User: I want to understand what this target asks of an antibody. It is a GspH/FimT family pseudopilin from Pseudomonas, and the binder is an Fv, with its heavy chain marked H: and its light chain L:. Residues are numbered sequentially along each chain.
Target sequence: MRQQGVTLLQMMSALAVAGLLTQIGVSAYGQLSEQLNQAATARELAQALRDARNQALLRQRAVVVQPMEEDWGKGWRVLLEHNDLLLREHRLAKPARIVASSGRAVRFSGRGAPLGDGFGGITLTLCRRGGARSEQRVVLSPSGRVRLLSDEKRRCAGD
Starting Fv, VH then VL: VH: EVQLVESGGGLVQPGGSLRLSCAASGFTFSDYYMTWVRQAPGKGLEWVSYINDDGTIIYYADSVKGRFTISRDNSKNTLYLQMNSLRAEDTAVYYCARVSTGDGGAGFAVWGQGTLVTVSS VL: DIQMTQSPSSLSASVGDRVTITCQASQDIIDNLNWYQQKPGKAPKLLIYDADSLYTGVPSRFSGSGSGTDFTFTISSLQPEDIATYYCQQVYGNTATFGQGTKVEIK
What chemical problem does the site pose?

Expert: It joins two unlike surfaces. One is rich in arginine: target R107, R111, R137, R145, R147 and R154 all carry positive charge. The other is a loop from A113 to G120, where L115 and F119 offer greasy side chains among glycines that expose mostly backbone. A binder has to answer charge in one place and fit apolar and backbone surface in the other. The structures and the binding effects discussed here are all computed; none has been measured.

User: The first step combines H:D31T, H:Y50K, H:I57A and L:G93R. In the parent sequence, H:D31 packs on target R111, H:Y50 on F119 and H:I57 on G116, while L:G93 only grazes G118 and F119. What happens?

Expert: The set is predicted to be harmless, with binding about level, so the parent sequence stays. H:K50 still packs on F119 and adds a hydrogen bond to the backbone of G118. L:R93 bonds to S101, T123 and the backbone of G121, but H:A57 loses the packing on G116. Gains and losses may roughly cancel.

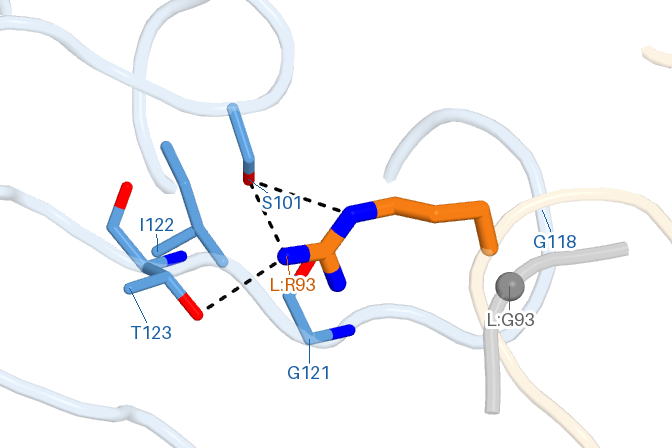
L:G93R beside target S101, G118, G121, I122 and T123, with the old side chain in gray, the new one in orange and the target in blue. These views use one predicted model apiece and draw its polar contacts as dashes; the text follows the consensus of the predictions, so the two can differ.

User: Next, from the same parent sequence: H:I57L, L:I30V, L:D50R and L:V91L. L:I30 packs on V139, L:V91 packs on F119, and L:D50 hydrogen-bonds to S143.

Expert: Computed binding goes down by a large margin, and the parent sequence is kept. No dependable pose comes out, so the new contacts are unknown. L:D50R is a plausible contributor, since it replaces an acid with a positive charge near R145, but the step doesn't separate it from the other three.

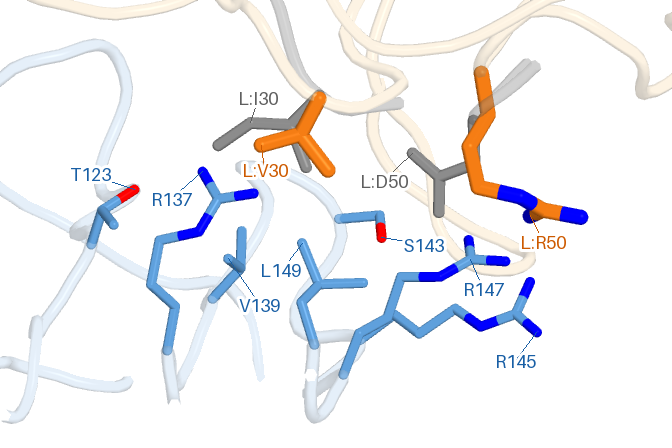
L:D50R and L:I30V near target V139, S143, R145 and R147.

User: What about H:T101L, H:G105K and L:Y49E? H:T101 packs on A113, L:Y49 packs on S143, and H:G105 is only near S143.

Expert: Harmful, and strongly so by prediction; the parent sequence is unchanged. The model can't place this variant reliably. The old contacts alone don't explain so large a drop, and no single swap can be blamed.

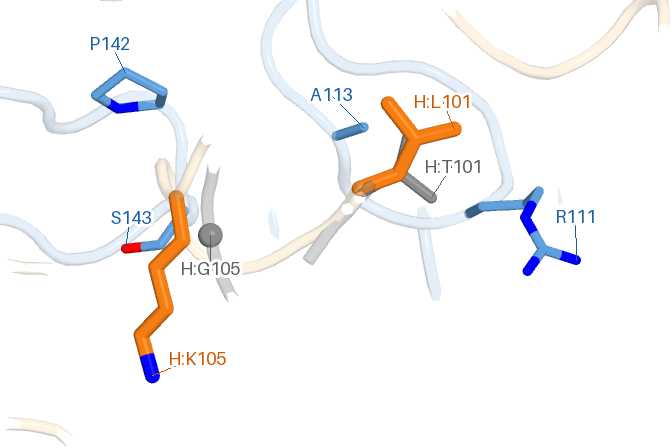
H:T101L and H:G105K laid onto the earlier pose, near target R111, A113, P142 and S143.

User: The following step is H:Y33N, L:D52K, L:G93L and L:A96D. H:Y33 packs on L115 and F119 and bonds to the backbone of G116; L:D52 forms a salt bridge with R145.

Expert: This too is predicted to be much worse, so the parent sequence remains. Again the interface can't be modelled with confidence. L:D52K would set like charge near R145, and H:Y33N removes an aromatic ring from an apolar patch. Either could hurt, though neither is isolated.

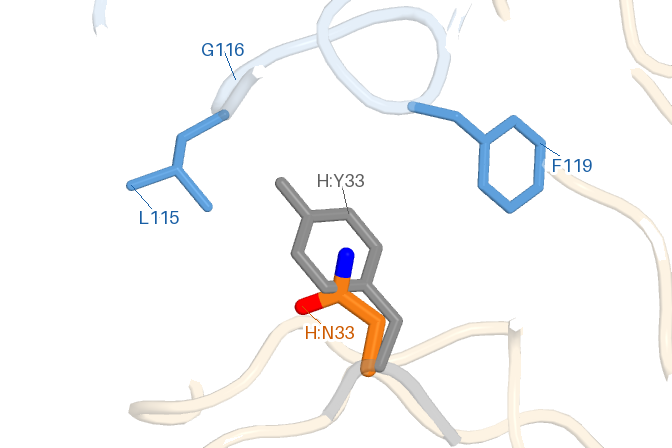
H:Y33N laid onto the earlier pose, near target L115, G116 and F119.

User: Does H:Y33N fare differently alongside H:Y50F, H:I57L and L:S53D?

Expert: It is still in a harmful set: computed binding is plainly lower, and the parent sequence holds. This time there is a pose, though it shifts. H:N33 merely grazes G118, while H:F50 keeps the packing on F119. L:D53 gains a salt bridge with R145, but L:D31 loses its own to that arginine. The short, polar H:N33 probably fills the apolar patch less well than tyrosine.

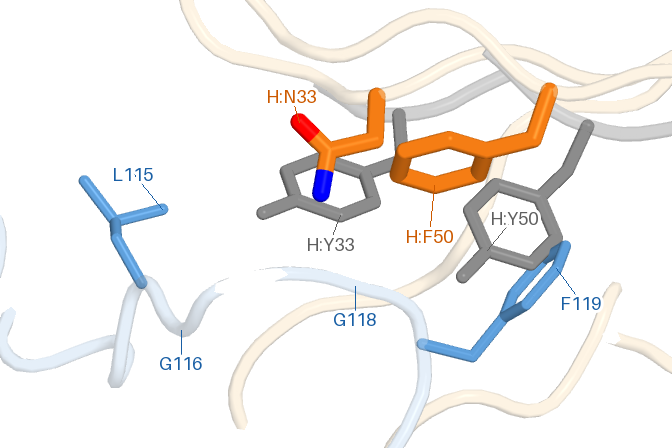
H:Y33N and H:Y50F near target L115, G116, G118 and F119.

User: Now H:Y33R with L:G93L, from that same parent sequence. Arginine is long and charged, quite unlike the tyrosine it replaces.

Expert: The pair is predicted to be helpful, and it becomes the new parent sequence. H:R33 gives up the tyrosine's packing but hydrogen-bonds to the backbone of G118 and F119. L:L93 pairs backbone to backbone with F119. H:Y50 also gains a bond to the backbone of G118, while H:I57 loses G116. A long side chain rich in hydrogen-bonding groups may suit this exposed backbone; the two swaps' shares are not separated.

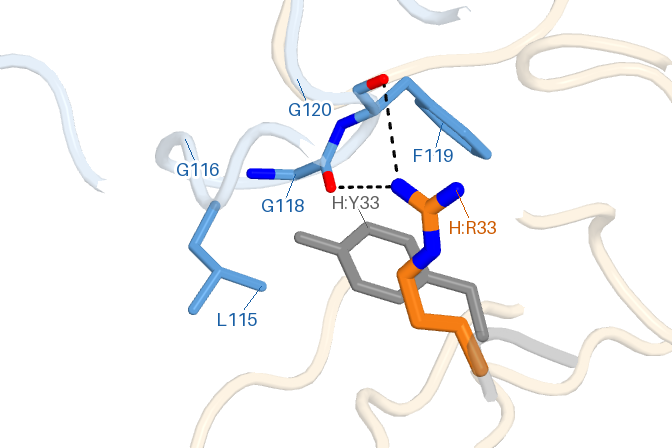
H:Y33R among target L115, G116, G118, F119 and G120.

User: With H:R33 and L:L93 in place, consider L:N32L, L:L93S and L:N94Y. L:N32 packs on P142.

Expert: Computed binding falls steeply, and the parent sequence stays. L:L32 makes only light contact around P142, and L:S93 pairs with the backbone of G120 instead of F119. L:Y94 adds little. Elsewhere H:A106 loses F119 and L:D31 loses its hydrogen bond to S141. The rearranged contacts may matter, but they don't single out a culprit.

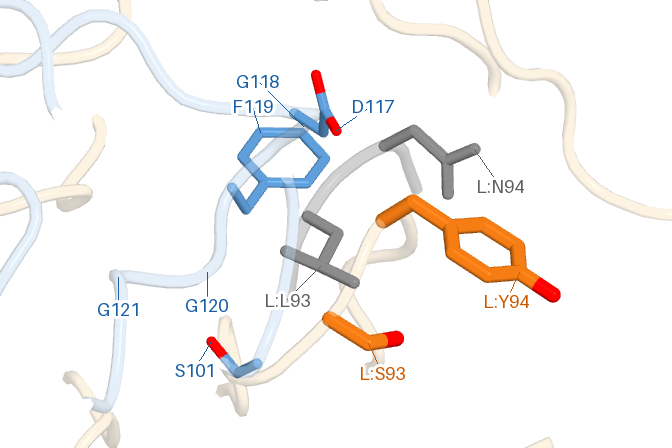
L:L93S and L:N94Y near target G118, F119, G120 and G121.

User: A different light-chain set: L:N32V, L:V91I and L:Y92F. L:V91 packs on F119, and L:Y92 sits near S101.

Expert: Predicted to be helpful, so all three carry forward into the parent sequence. L:V32 keeps the packing on P142, and L:I91 now covers both F119 and P142. L:F92 has no lasting contact. The pose shifts, with H:R33 reaching the backbone of P114 and P142 and losing G118. The slightly larger apolar side chain at L:91 may explain part of the gain.

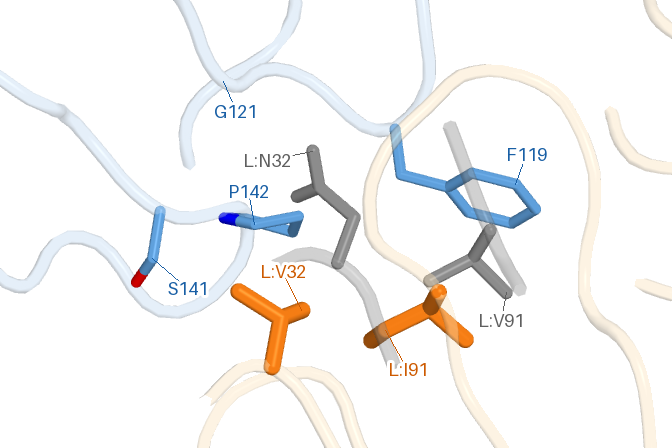
L:N32V and L:V91I near target F119, S141 and P142.

User: Then L:I30P and L:N94V. In the current parent sequence L:I30 packs on V139 and L149, and L:N94 lightly touches G118 and F119.

Expert: These two together are harmful by prediction, though not drastically, and neither is kept. L:P30 holds V139 but drops L149. L:V94 gains packing on G118, yet L:L93 loses its backbone pairing with F119, and H:N52 and H:Y59 each lose a backbone-directed bond. Proline's smaller apolar contact at L:30 is a possible reason.

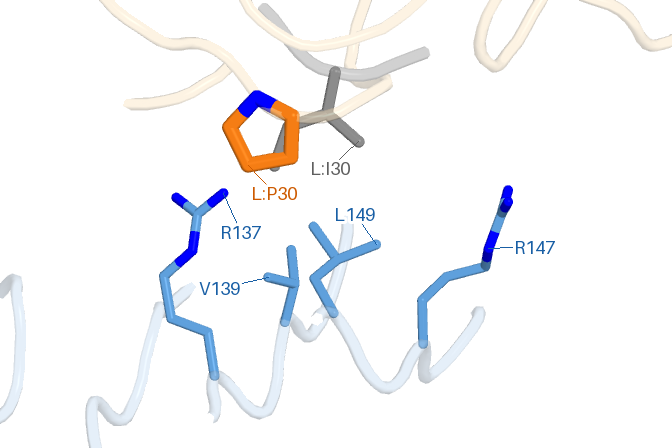
L:I30P near target R137, V139, R147 and L149.

User: L:N94V comes up again, now with H:Y32D, H:Y50H and H:G105K. H:Y32 packs on R111, and H:Y50 packs on F119.

Expert: Computed binding goes up, and these four swaps enter the parent sequence. H:D32 forms a salt bridge with R111, H:H50 packs on G118 and F119, and L:V94 packs on G118. H:K105 makes only slight contact. H:R33 now bonds to the backbone of L115, G116 and G118. Opposite charge at R111 is a likely contributor, but the set was tested whole.

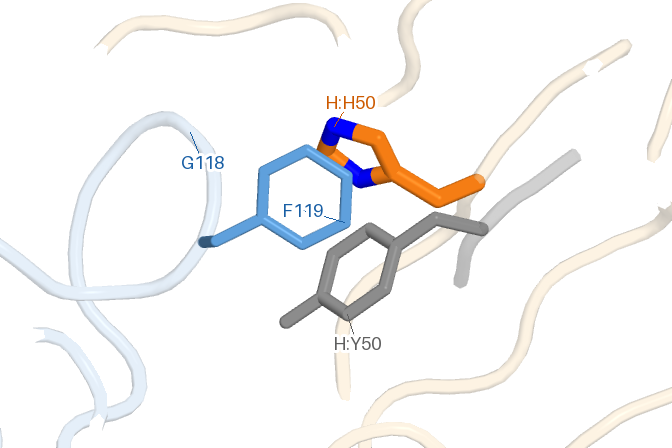
H:Y50H facing target G118 and F119.

User: From this parent sequence, what do L:D52E and L:I91K do? L:D52 is just near R145 now, and L:I91 packs on F119 and P142.

Expert: They are predicted to be very harmful, and the parent sequence is retained. L:K91 still packs on both residues, while L:E52 finds no stable partner. H:R33 loses L115, and H:A106 loses P142. Placing a charge at the apolar L:91 contact may be costly, although L:D52E came with it.

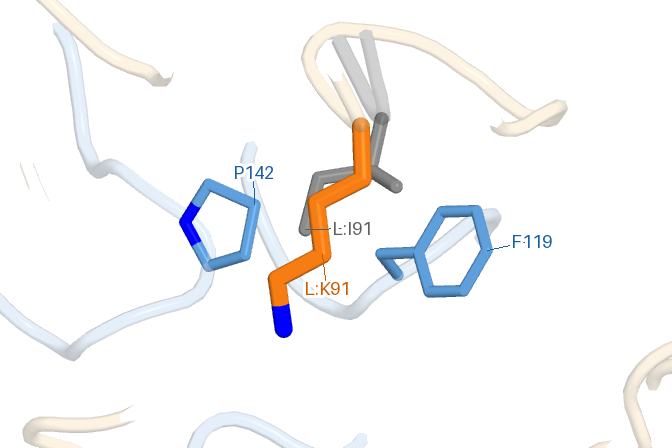
L:I91K against target F119 and P142.

User: Next come H:R33E, L:D31S and L:F92M. H:R33 holds the loop backbone, and L:D31 forms salt bridges with R145 and R147.

Expert: A large predicted loss; the parent sequence doesn't change. With no trustworthy pose, only the old contacts can guide us. H:R33E reverses the charge at a heavily used position, and L:D31S removes an acid facing two arginines. Both are reasonable suspects, neither proven.

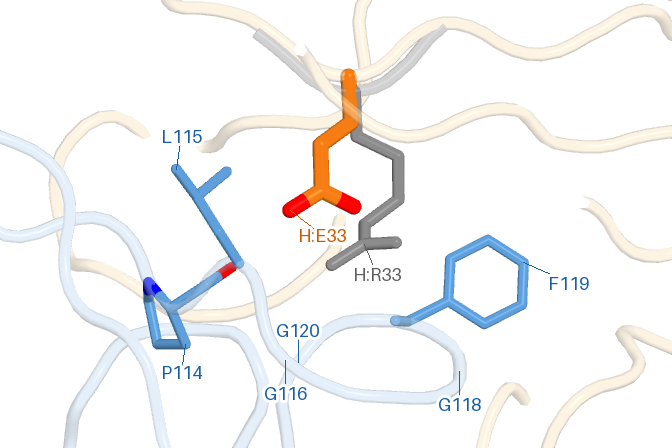
H:R33E laid onto the earlier pose, near target L115, G116, G118 and F119.

User: And H:Y59M, L:V32T, L:D50L and L:L93I? H:Y59 bonds to and packs on D117, and L:D50 meets both S143 and R145.

Expert: Strongly harmful again in the predictions, leaving the parent sequence as it was. The new arrangement can't be modelled reliably. L:D50L removes the charge that pairs with R145, and H:Y59M removes the hydroxyl group near D117. Lost polar contacts may contribute, but the step can't apportion the damage.

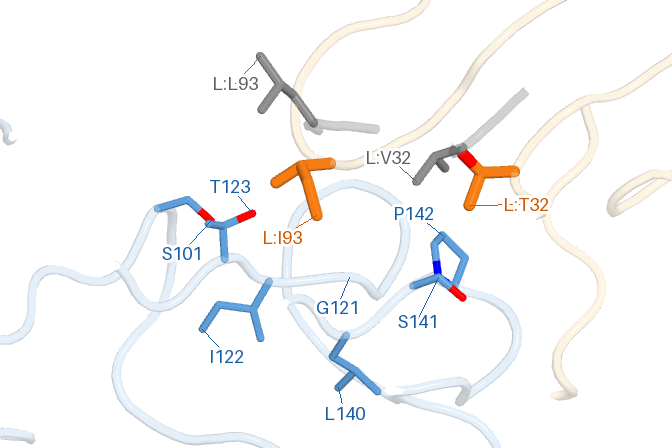
L:L93I and L:V32T near target S101, G121, T123, S141 and P142.

User: Suppose the charge at H:33 is kept: H:R33K, together with H:D31P and L:D50Y.

Expert: Computed binding still drops sharply, so H:R33 stays in the parent sequence. H:K33 bonds to the backbone of G116 and G118 but no longer reaches L115 or F119. L:Y50 packs on P142 and S143 without the salt bridge to R145. The pose moves, and H:D32 loses R111 while H:D53 loses R107. Fewer charge pairs with the target's arginines could account for much of this.

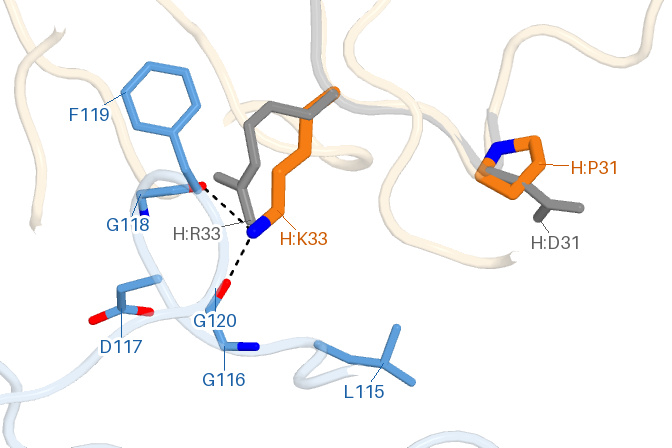
H:R33K and H:D31P, with the old binder laid onto the new pose, near target L115, G116, G118 and F119.

User: Now H:Y59W, H:D103E, H:K105R and L:D28Y. L:D28 forms salt bridges with R137 and R154.

Expert: Predicted to be far worse, and the parent sequence stands. L:Y28 packs on R154 but brings no negative charge to either arginine. H:W59 keeps its bond to D117 and loses the packing there. H:E103 and H:R105 change little. Losing the acid at L:28 is the clearest chemical cost, though not an isolated one.

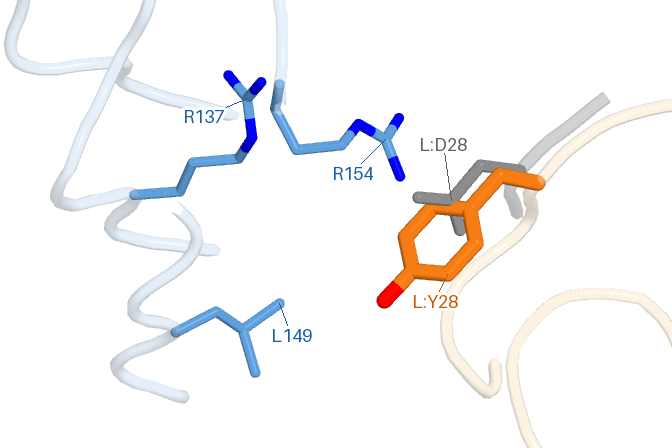
L:D28Y near target R137, L149 and R154.

User: How about H:S100N, L:D31N, L:I91L and L:T95V?

Expert: Harmless by prediction: binding is about unchanged, and the parent sequence is kept. L:N31 still packs on R147 but loses both salt bridges. L:L91 keeps F119 and drops P142. H:N100 touches more of the loop, L:D50 gains a bond to S141, and L:S53 gains one to R145. Those new polar contacts may compensate for the lost charge.

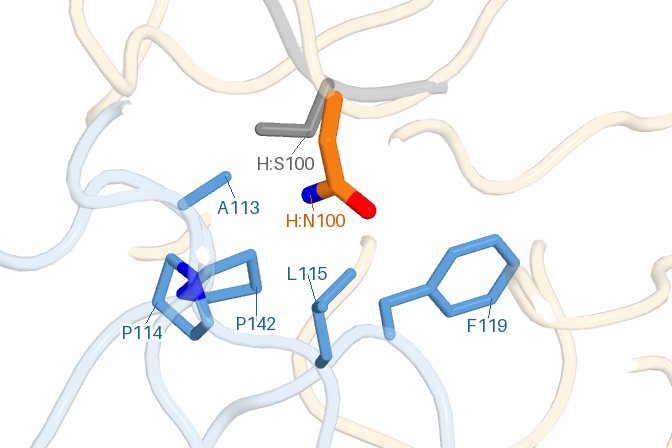
H:S100N near target A113, P114, F119 and P142.

User: Finally, H:N52M, H:V99F, H:S100D and L:T95R. H:V99 packs on F119.

Expert: Harmful, with computed binding plainly down, so the parent sequence is not replaced. H:F99 packs on F119 and adds P142, but H:D100 has no steady contact. H:R33 loses its bonds to L115 and G116 and its packing on L115. That loss may outweigh the extra aromatic packing, whichever swap causes it.

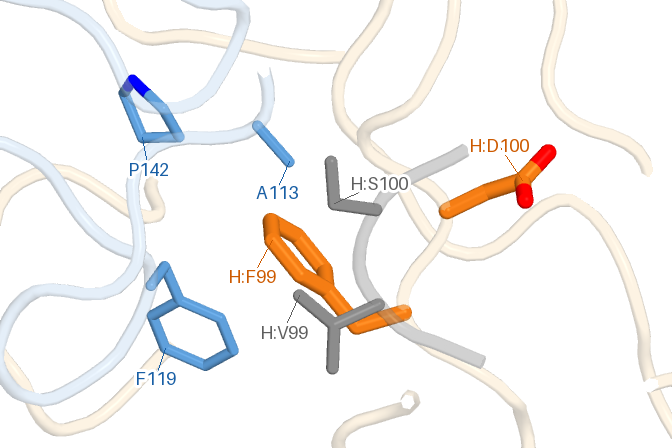
H:V99F and H:S100D near target A113, F119 and P142.

User: So which sequence comes out on top, and what does this target want from a binder?

Expert: The best prediction is the parent sequence formed by H:Y32D, H:Y50H, H:G105K and L:N94V, on top of H:Y33R, L:G93L, L:N32V, L:V91I and L:Y92F. Its computed binding is far better than the start's.
Final Fv, VH then VL: VH: EVQLVESGGGLVQPGGSLRLSCAASGFTFSDDRMTWVRQAPGKGLEWVSHINDDGTIIYYADSVKGRFTISRDNSKNTLYLQMNSLRAEDTAVYYCARVSTGDGKAGFAVWGQGTLVTVSS VL: DIQMTQSPSSLSASVGDRVTITCQASQDIIDVLNWYQQKPGKAPKLLIYDADSLYTGVPSRFSGSGSGTDFTFTISSLQPEDIATYYCQQIFLVTATFGQGTKVEIK

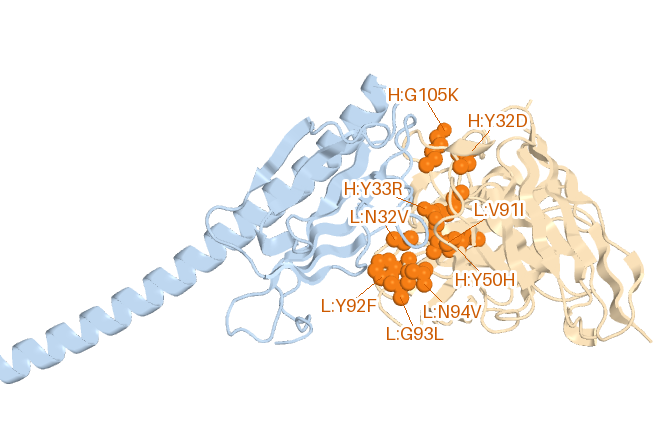
The whole final complex, with the target in pale blue, the binder in pale orange and the changed side chains as orange spheres.

The predictions favor an arginine at H:33, where it bonds to the loop backbone and packs on L115 and F119. Asparagine, glutamate and lysine there all appear in losing sets. Around the arginines they favor acids: H:D32 facing R111, H:D53 facing R107, L:D28 facing R137 and R154, and L:D50 facing R145. Arginine, leucine and tyrosine at L:50 all came in sets with large losses. L:D31 is less strict, since L:D31N was tolerated in company.

Near F119 and P142, apolar side chains look best at L:91 and L:32, with isoleucine and valine in the final design; leucine at L:91 also passed in one set. H:50 is more permissive, as lysine, phenylalanine and histidine all keep contact with F119. H:Y59 is worth keeping for D117.

What to avoid is positive charge at L:50 or L:52, charge at L:91, and any swap that pulls H:R33 off the loop. Since nearly every swap was tested in company, these are leanings to test one at a time.